The target is a DUF488 domain-containing protein from Bdellovibrionota.

Target sequence: MLRQGSVSDLITDRVNREKGYVVITMRRYPRFVRRELRDEYLSTMSPDSKLHESWLSAKRRHHDHNGAFSRVHYENRFTVSPEGWADLERLCRLAKRKTVYLVCQCRVGDRCHREMLLMLAREIFNTPAEEPKNDYPDFKKRIPGFRRSISRQLPRSA

Starting binder sequence: NSGQAVAALRERLREIQRAADENGLSDQEQYSRFFDAIKDLRRSGQMSAEQFEQALGIAARKAFEANDDPDTKAREVLRDIVEEFVRQQ

Predicted structure:
Amino acid sequence: MLRQGSVSDLITDRVNREKGYVVITMRRYPRFVRRELRDEYLSTMSPDSKLHESWLSAKRRHHDHNGAFSRVHYENRFTVSPEGWADLERLCRLAKRKTVYLVCQCRVGDRCHREMLLMLAREIFNTPAEEPKNDYPDFKKRIPGFRRSISRQLPRSA
Amino acid sequence: NSGQAVAALRERLREIQRAADENGLSDQEQYSRFFDAIKDLRRSGQMSAEQFEQALGIAARKAFEANDDPDTKAREVLRDIVEEFVRQQ
């Protein structure tokens, strides 16, 4: 099953590292996190640099995490590279036999690309995933388009 | 109680800074020791549950904000974390 966690959850031992597979999914590796706390680091499922910088700038200016997410139209701009799709599919296969934690800096309960990845896992790869804490109505409308695009880029599962 | 948490956290920061000067700790190791110190202060009862969550929240936020700036050093970020924690007490 895919689950979500924050870096704070990881460093305070609220993520089950002994039985789970821990994936940090952030644009840059969090320098404050020991490499021993995670099994994998992937930037391939993270927002591109333009979106990341836009969101970070809006967050600094407005001091409002979820407001900044809306202001930069994150739901409409977030996408996943071909490499990111391959990584997500691989993690979805792993999630069928063990718990996989997607970990980013955002607190659980804040709007985040991590929750949109959970939606993609459920809707495209039919993988059990934790229910997002937030609603992503604009992103949900884009999922059929992702499904069509992926069938052209990735080998079909048997 | 708030005086205890502040004094303890300041002492743990001084210990980390001393170790960094003597042993050449990387930024990652300094952060790691600081987060371990917050956890230790909670376990020993020197921080309340509320103080722990405050300290952890400030630490995670400021460390994340510094993550995208390679010129910002852990020593500076850790000092800023402690100063903000003190202000919130």

All structures and binding effects described here come from calculation, not from experiment.

## Variant 1: positions 36, 52 and 64

The binder takes three edits: D to W at position 36 (helix 2), and F to N at position 52 and F to L at position 64 (both helix 3). On the target, D36 forms a salt bridge with R34, F52 grazes T12, and F64 rests against M26 and Q105.

Computed binding is essentially unchanged, and the starting design remains the current lead. W36 and N52 make no lasting contact, while L64 lies against the target's F32 and Q105. The R34 salt bridge may be dispensable, although combined edits can mask one another.

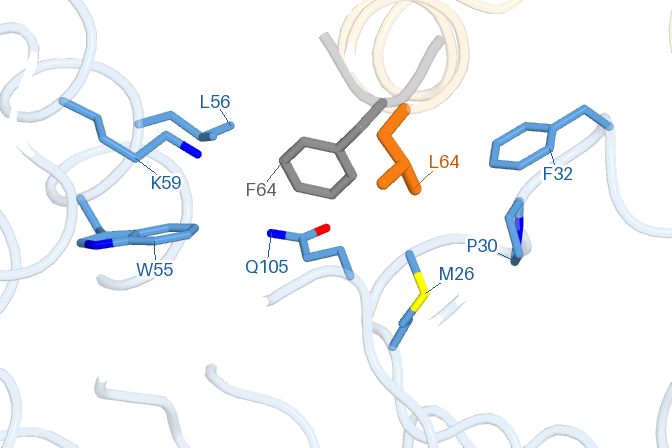
F to L at position 64 near the target's M26, F32 and Q105, with the old side chain gray, the new one orange and target residues blue. Only one of the repeated predictions is pictured each time, with dashes for its possible hydrogen bonds; the discussion ignores those that don't recur across predictions.

## Variant 2: position 28

The edit is Q to D at position 28, in helix 2, where the glutamine hydrogen-bonds to the backbone of the target's V33.

The calculation disfavors it. No reliable pose emerges, so any explanation is tentative, but aspartate is shorter and cannot donate a hydrogen bond as glutamine can.

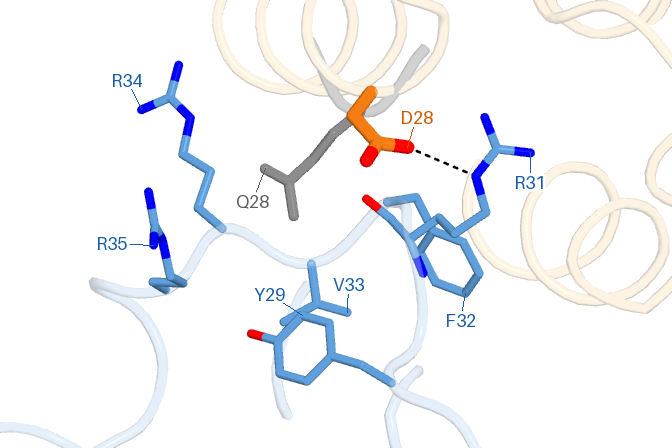
Q to D at position 28, beside the target's R31, F32, V33 and R34.

## Variant 3: positions 35, 53 and 65

This variant combines F to N at position 35 (helix 2) with E to R at position 53 and E to R at position 65 (helix 3). F35 sits against the target's I11 and F32, E53 pairs with its R14, and E65 only brushes its R60.

Predicted binding is much weaker, and the binder cannot be placed with confidence. Removing a hydrophobic ring and putting positive charges near target arginines could both hurt, but their effects cannot be separated.

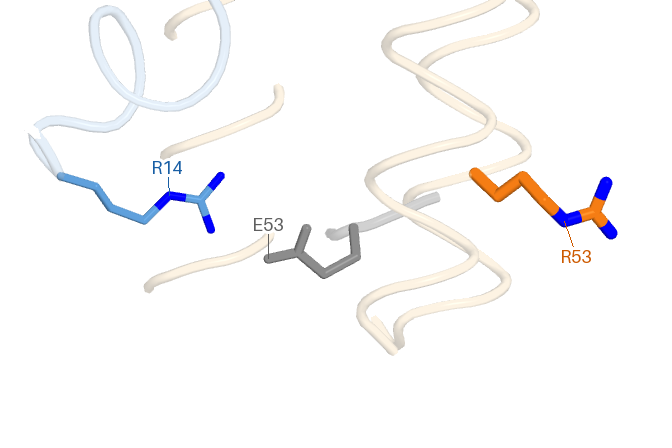
E to R at position 53 near the target's R14, with the variant laid onto the earlier design's pose.

## Variant 4: position 53

Here the only edit is E to W at position 53, replacing the helix 3 partner in the salt bridge with the target's R14.

The variant underperforms in silico. W53 merely skims the target's T12 and R14, while the binder's F64 and N67 lose their packing with M26 and P30, respectively. The ring apparently offers too little to replace the charge pair.

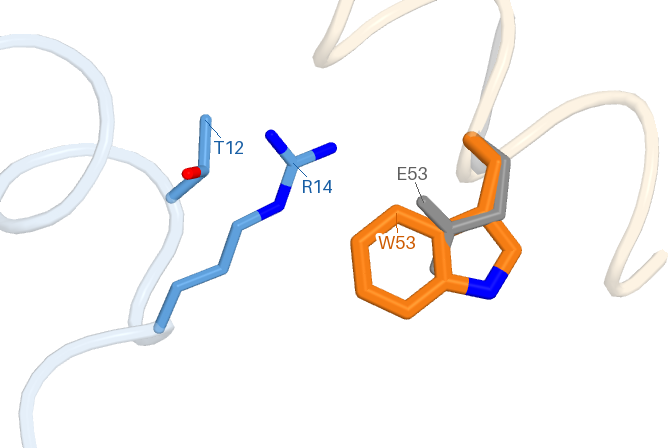
E to W at position 53 near the target's T12 and R14, with the old binder laid onto the new pose.

## Variant 5: positions 64, 68 and 70

The edits are F to Q at position 64 and D to W at position 68, in helix 3, plus P to Y at position 70 in the following loop. F64 contacts the target's M26 and Q105. D68 lies against the target's R28, forms a salt bridge with it and hydrogen-bonds to H52, while P70 hardly reaches R31.

Computed binding goes down, with no dependable pose. The loss of hydrophobic packing, a charge pair or the loop's rigid proline could each contribute.

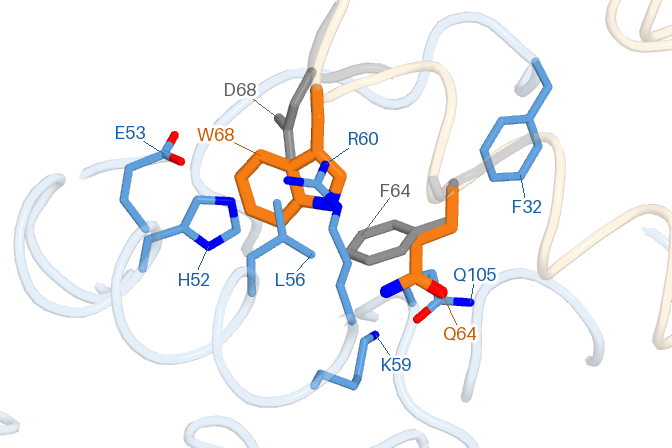
D to W at position 68 and F to Q at position 64 near the target's F32, H52 and Q105, with the variant laid onto the earlier design's pose.

## Variant 6: position 60

The edit is A to S at position 60, in helix 3. The alanine makes only glancing contact with the target's S8, F32 and Q105.

The calculation favors this variant, which becomes the current lead. S60 lightly touches the target's S8 and I11, and the binder's F64 gains contact with V7. A small shift in how the helix sits may help, but serine's own contacts do not explain the gain.

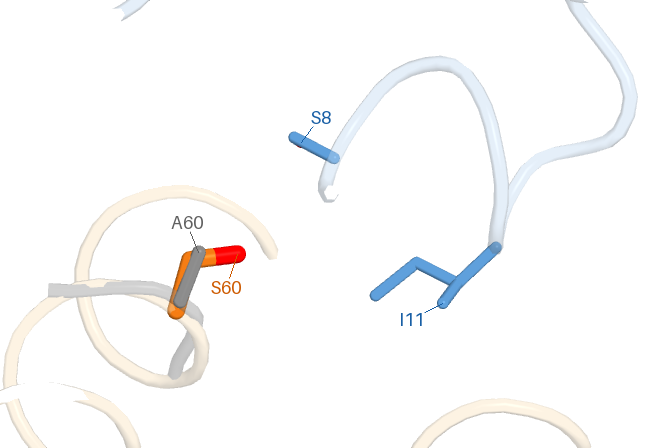
A to S at position 60, beside the target's S8 and I11.

## Variant 7: positions 32, 56 and 63

This variant has S to A at position 32 (helix 2), with L to F at position 56 and A to G at position 63 (helix 3). The binder's S32 touches and hydrogen-bonds to the target's R34, L56 rests on T12, and A63 meets the target's F32.

Predicted binding is weaker than for the current lead. F56 spreads across the target's S8, I11 and T12, but A32 loses the hydrogen bond and G63 scarcely reaches F32. The binder's E53 also loses its salt bridge, and F64 trades the target's V7 and F32 for its L56. The larger ring may displace the helix, or glycine may destabilize it.

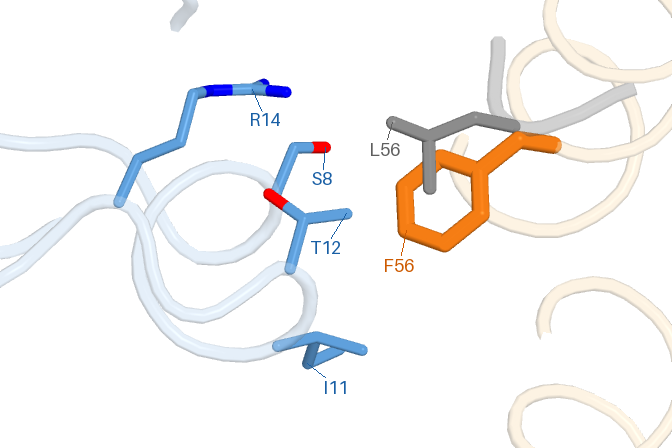
L to F at position 56, near the target's S8, I11, T12 and R14.

## Variant 8: position 67

The edit is N to Q at position 67, late in helix 3. The asparagine hydrogen-bonds to the backbone of the target's Y29 and R31 and nestles against P30.

This variant is disfavored by the calculation. Q67 keeps those interactions and adds contact with R31, and the binder's S60 gains a hydrogen bond to Q105. However, S32 lets go of the target's R34, and F64 of V7. The longer side chain may keep its bonds at the cost of fit elsewhere.

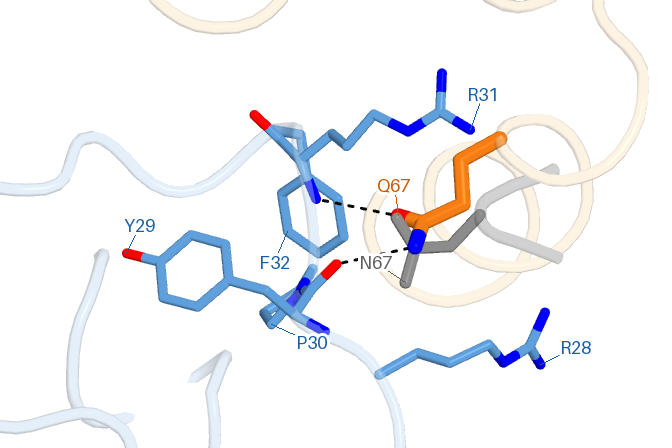
N to Q at position 67, beside the target's Y29, P30 and R31.

## Variant 9: position 63

The edit is A to L at position 63, where helix 3 meets the target's F32.

Computed binding holds about level, and the edit is not kept. L63 contacts the same ring, while at the target's R34 the binder gains packing from Q28 and loses the D36 salt bridge. There seems to be room for leucine, but no clear benefit from it alone.

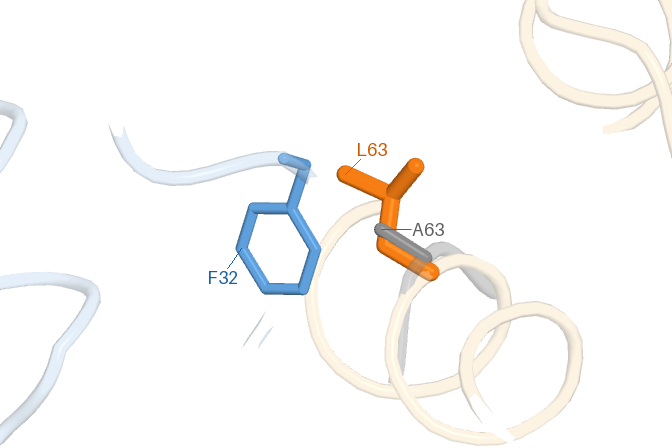
A to L at position 63, against the target's F32.

## Variant 10: position 67

This time the edit is N to L at position 67, replacing the amide that sits by the target's P30 and bonds to the Y29 and R31 backbone.

Computed binding drops sharply. L67 fits against the target's P30 and R31, but its side chain cannot form hydrogen bonds. Since leucine is close to asparagine in size, the likely problem is covering polar backbone groups without giving them a partner.

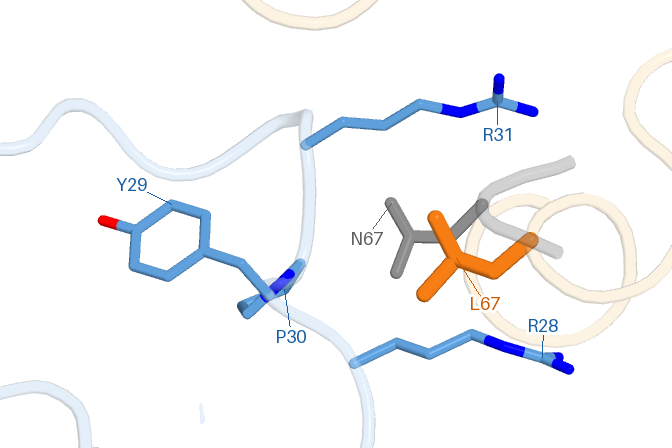
N to L at position 67, beside the target's Y29, P30 and R31.

## Variant 11: positions 39, 68 and 69

The edits are K to Y at position 39 (helix 2), D to E at position 68 (helix 3) and D to N at position 69 (the following loop). K39 forms a salt bridge with the target's D13 and hydrogen-bonds to the I11 backbone. D68 holds the target's R28 by a salt bridge and a backbone hydrogen bond, and the D69 backbone bonds to R31.

The variant underperforms badly in silico. Y39 touches the target's T12 and bonds to its backbone, but gives up D13 and I11. E68 keeps R28 and reaches the target's H52 and L56, yet comes close to the target's negatively charged E53. N69 keeps its backbone bond, while the binder's Q28 loses one to R31. The missing lysine charge and the new repulsion are plausible causes, though neither is isolated.

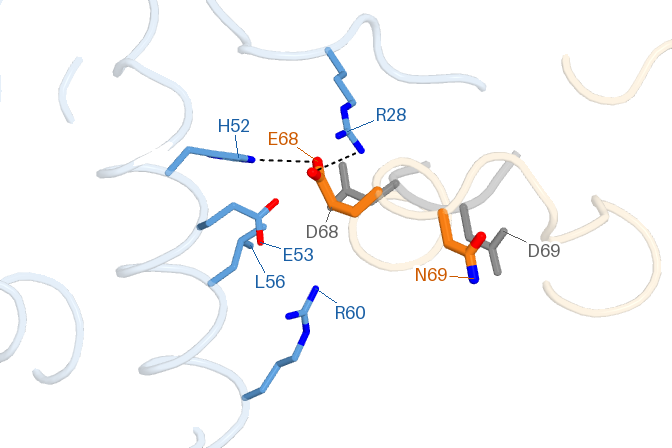
D to E at position 68 and D to N at position 69, near the target's R28, H52, E53 and L56.

## Variant 12: position 64

The edit is F to D at position 64. In the current lead, this helix 3 ring lies among the target's V7, M26, P30, F32 and Q105.

Predicted binding weakens. D64 stays by Q105 and forms a salt bridge with the target's K59, but abandons the hydrophobic residues, and the binder's N67 loses its bond to Y29. The charge pair apparently cannot replace nonpolar packing, which fits leucine being tolerated in variant 1.

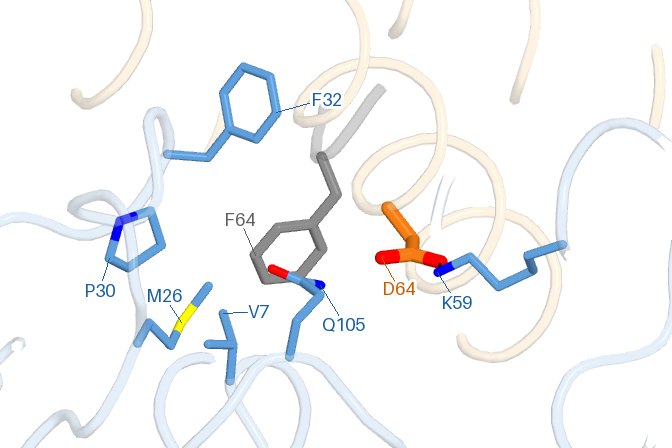
F to D at position 64, among the target's V7, M26, P30, F32, K59 and Q105.

## Variant 13: position 67

The edit is N to D at position 67, putting a charge on the helix 3 residue that touches the target's P30 and bonds to the Y29 and R31 backbone.

The calculation shows no clear preference, so the current lead stands. D67 loses Y29 but keeps P30 and the R31 backbone bond, and adds a salt bridge with R31. The binder's D36 also loses its salt bridge. The new charge pair may offset the losses, and the substitutions at position 67 together suggest a need for a short, polar side chain.

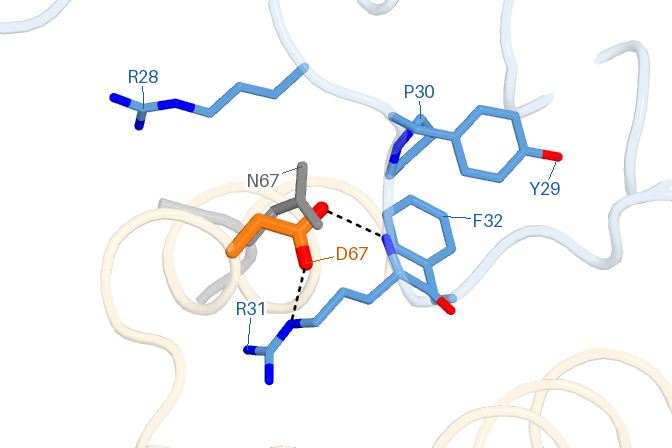
N to D at position 67, beside the target's Y29, P30 and R31.

## Variant 14: positions 23, 65 and 67

This variant joins N to E at position 23 (helix 1) with E to P at position 65 and N to D at position 67 (helix 3). N23 and E65 have no persistent target contact, whereas N67 engages the target's Y29, P30 and R31.

Predicted binding is far weaker, and the pose is uncertain. D67 alone is neutral, so suspicion falls on the other edits. Proline is the likelier cause, since it could disrupt the helix carrying F64 and residue 67.

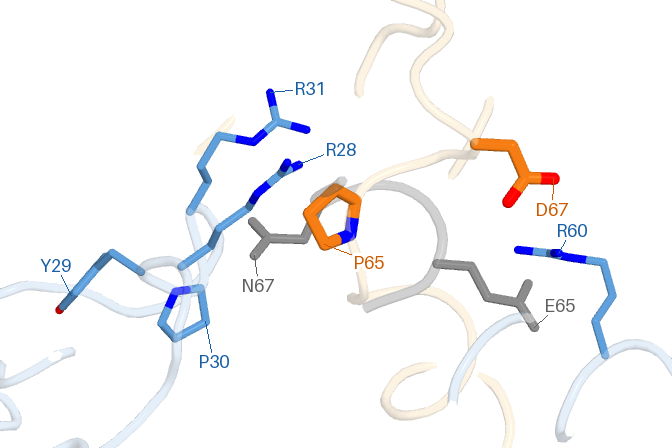
N to D at position 67 and E to P at position 65 near the target's Y29, P30, R31 and R60, with the variant laid onto the earlier design's pose.

## Variant 15: positions 28, 60 and 63

The edits are Q to M at position 28 (helix 2), with S to F at position 60 and A to L at position 63 (helix 3). Q28 hydrogen-bonds to the backbone of the target's R31 and V33, S60 brushes S8 and I11, and A63 touches F32.

The variant outperforms the current lead in silico and replaces it, carrying all three edits forward. M28 lies along the target's F32, V33 and R34, F60 covers S8, I11 and F32, and L63 also meets F32. The binder's S32 packing and D36 salt bridge with R34 are lost. Fuller burial of the target's F32 and I11 probably helps. L63 alone is neutral, which points to M28, F60 or the combination.

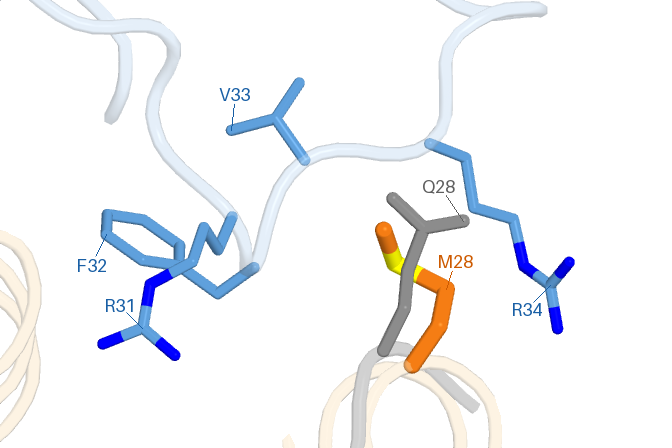
Q to M at position 28, alongside the target's F32, V33 and R34.

## Variant 16: position 68

The edit is D to F at position 68, replacing the helix 3 residue that forms a salt bridge with the target's R28.

Computed binding falls. F68 rests against the target's L56 instead, and the binder's F60 picks up V7. The added packing seems to be worth less than the charge pair.

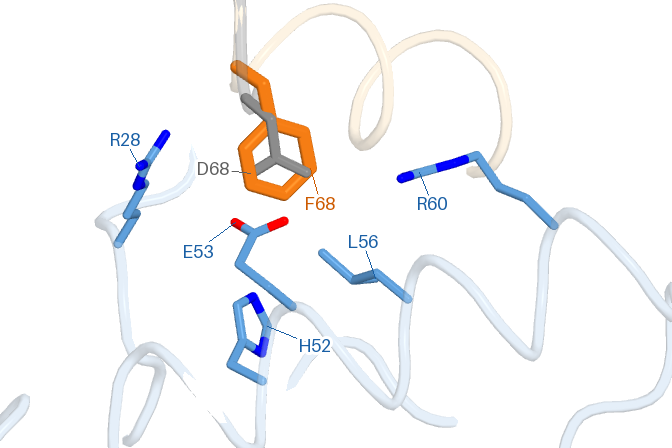
D to F at position 68, near the target's R28 and L56.

## Variant 17: position 55

The edit is A to L at position 55, a helix 3 residue with no consistent target contact.

Predicted binding is stronger, and this variant becomes the current lead. L55 makes no lasting contact either, although the binder's K39 gains packing with the target's T12, and F64 with P30. Leucine may steady the binder's own helices, but the contacts do not establish the cause.

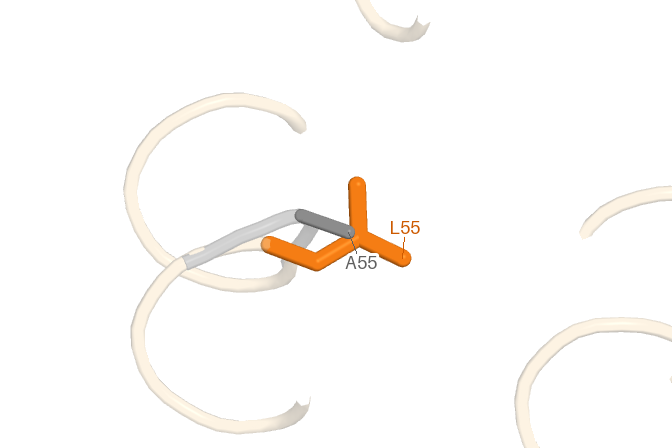
A to L at position 55, with no target residue close enough to be drawn.

## What this target wants from a binder

The best design overall is variant 17: NSGQAVAALRERLREIQRAADENGLSDMEQYSRFFDAIKDLRRSGQMSAEQFEQLLGIAFRKLFEANDDPDTKAREVLRDIVEEFVRQQ

It differs from the start by Q to M at position 28, A to L at position 55, A to F at position 60 and A to L at position 63. Its predicted binding is much stronger, and its interface is modelled with confidence.

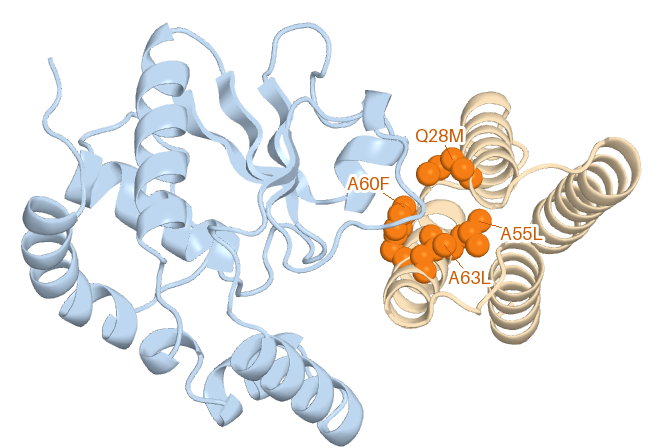
The whole final complex, with the target pale blue, the binder pale orange and side chains that differ from the start shown as orange spheres.

The predictions favor a hydrophobic center around the target's F32 and I11, supplied by the binder's M28, Y31, F35, F60 and L63. Position 64 suits a large nonpolar side chain reaching the target's V7, M26 and P30. The binder's F52 and L56 cover T12, and leucine at position 55 appears to help indirectly.

Around that center, the calculations favor matched polar groups. Position 67 suits asparagine or aspartate against the target's backbone near R31. Acidic residues at positions 53 and 68 pair with the target's R14 and R28, respectively. The binder's K39 complements D13, though it is never edited alone, while the salt bridge from D36 to the target's R34 looks optional.

The predictions argue against aspartate at positions 28 and 64, a longer or nonpolar residue at 67, and aromatic rings in place of the acids at 53 and 68. With less certainty, they also discourage proline within helix 3 and like charges facing each other across the interface.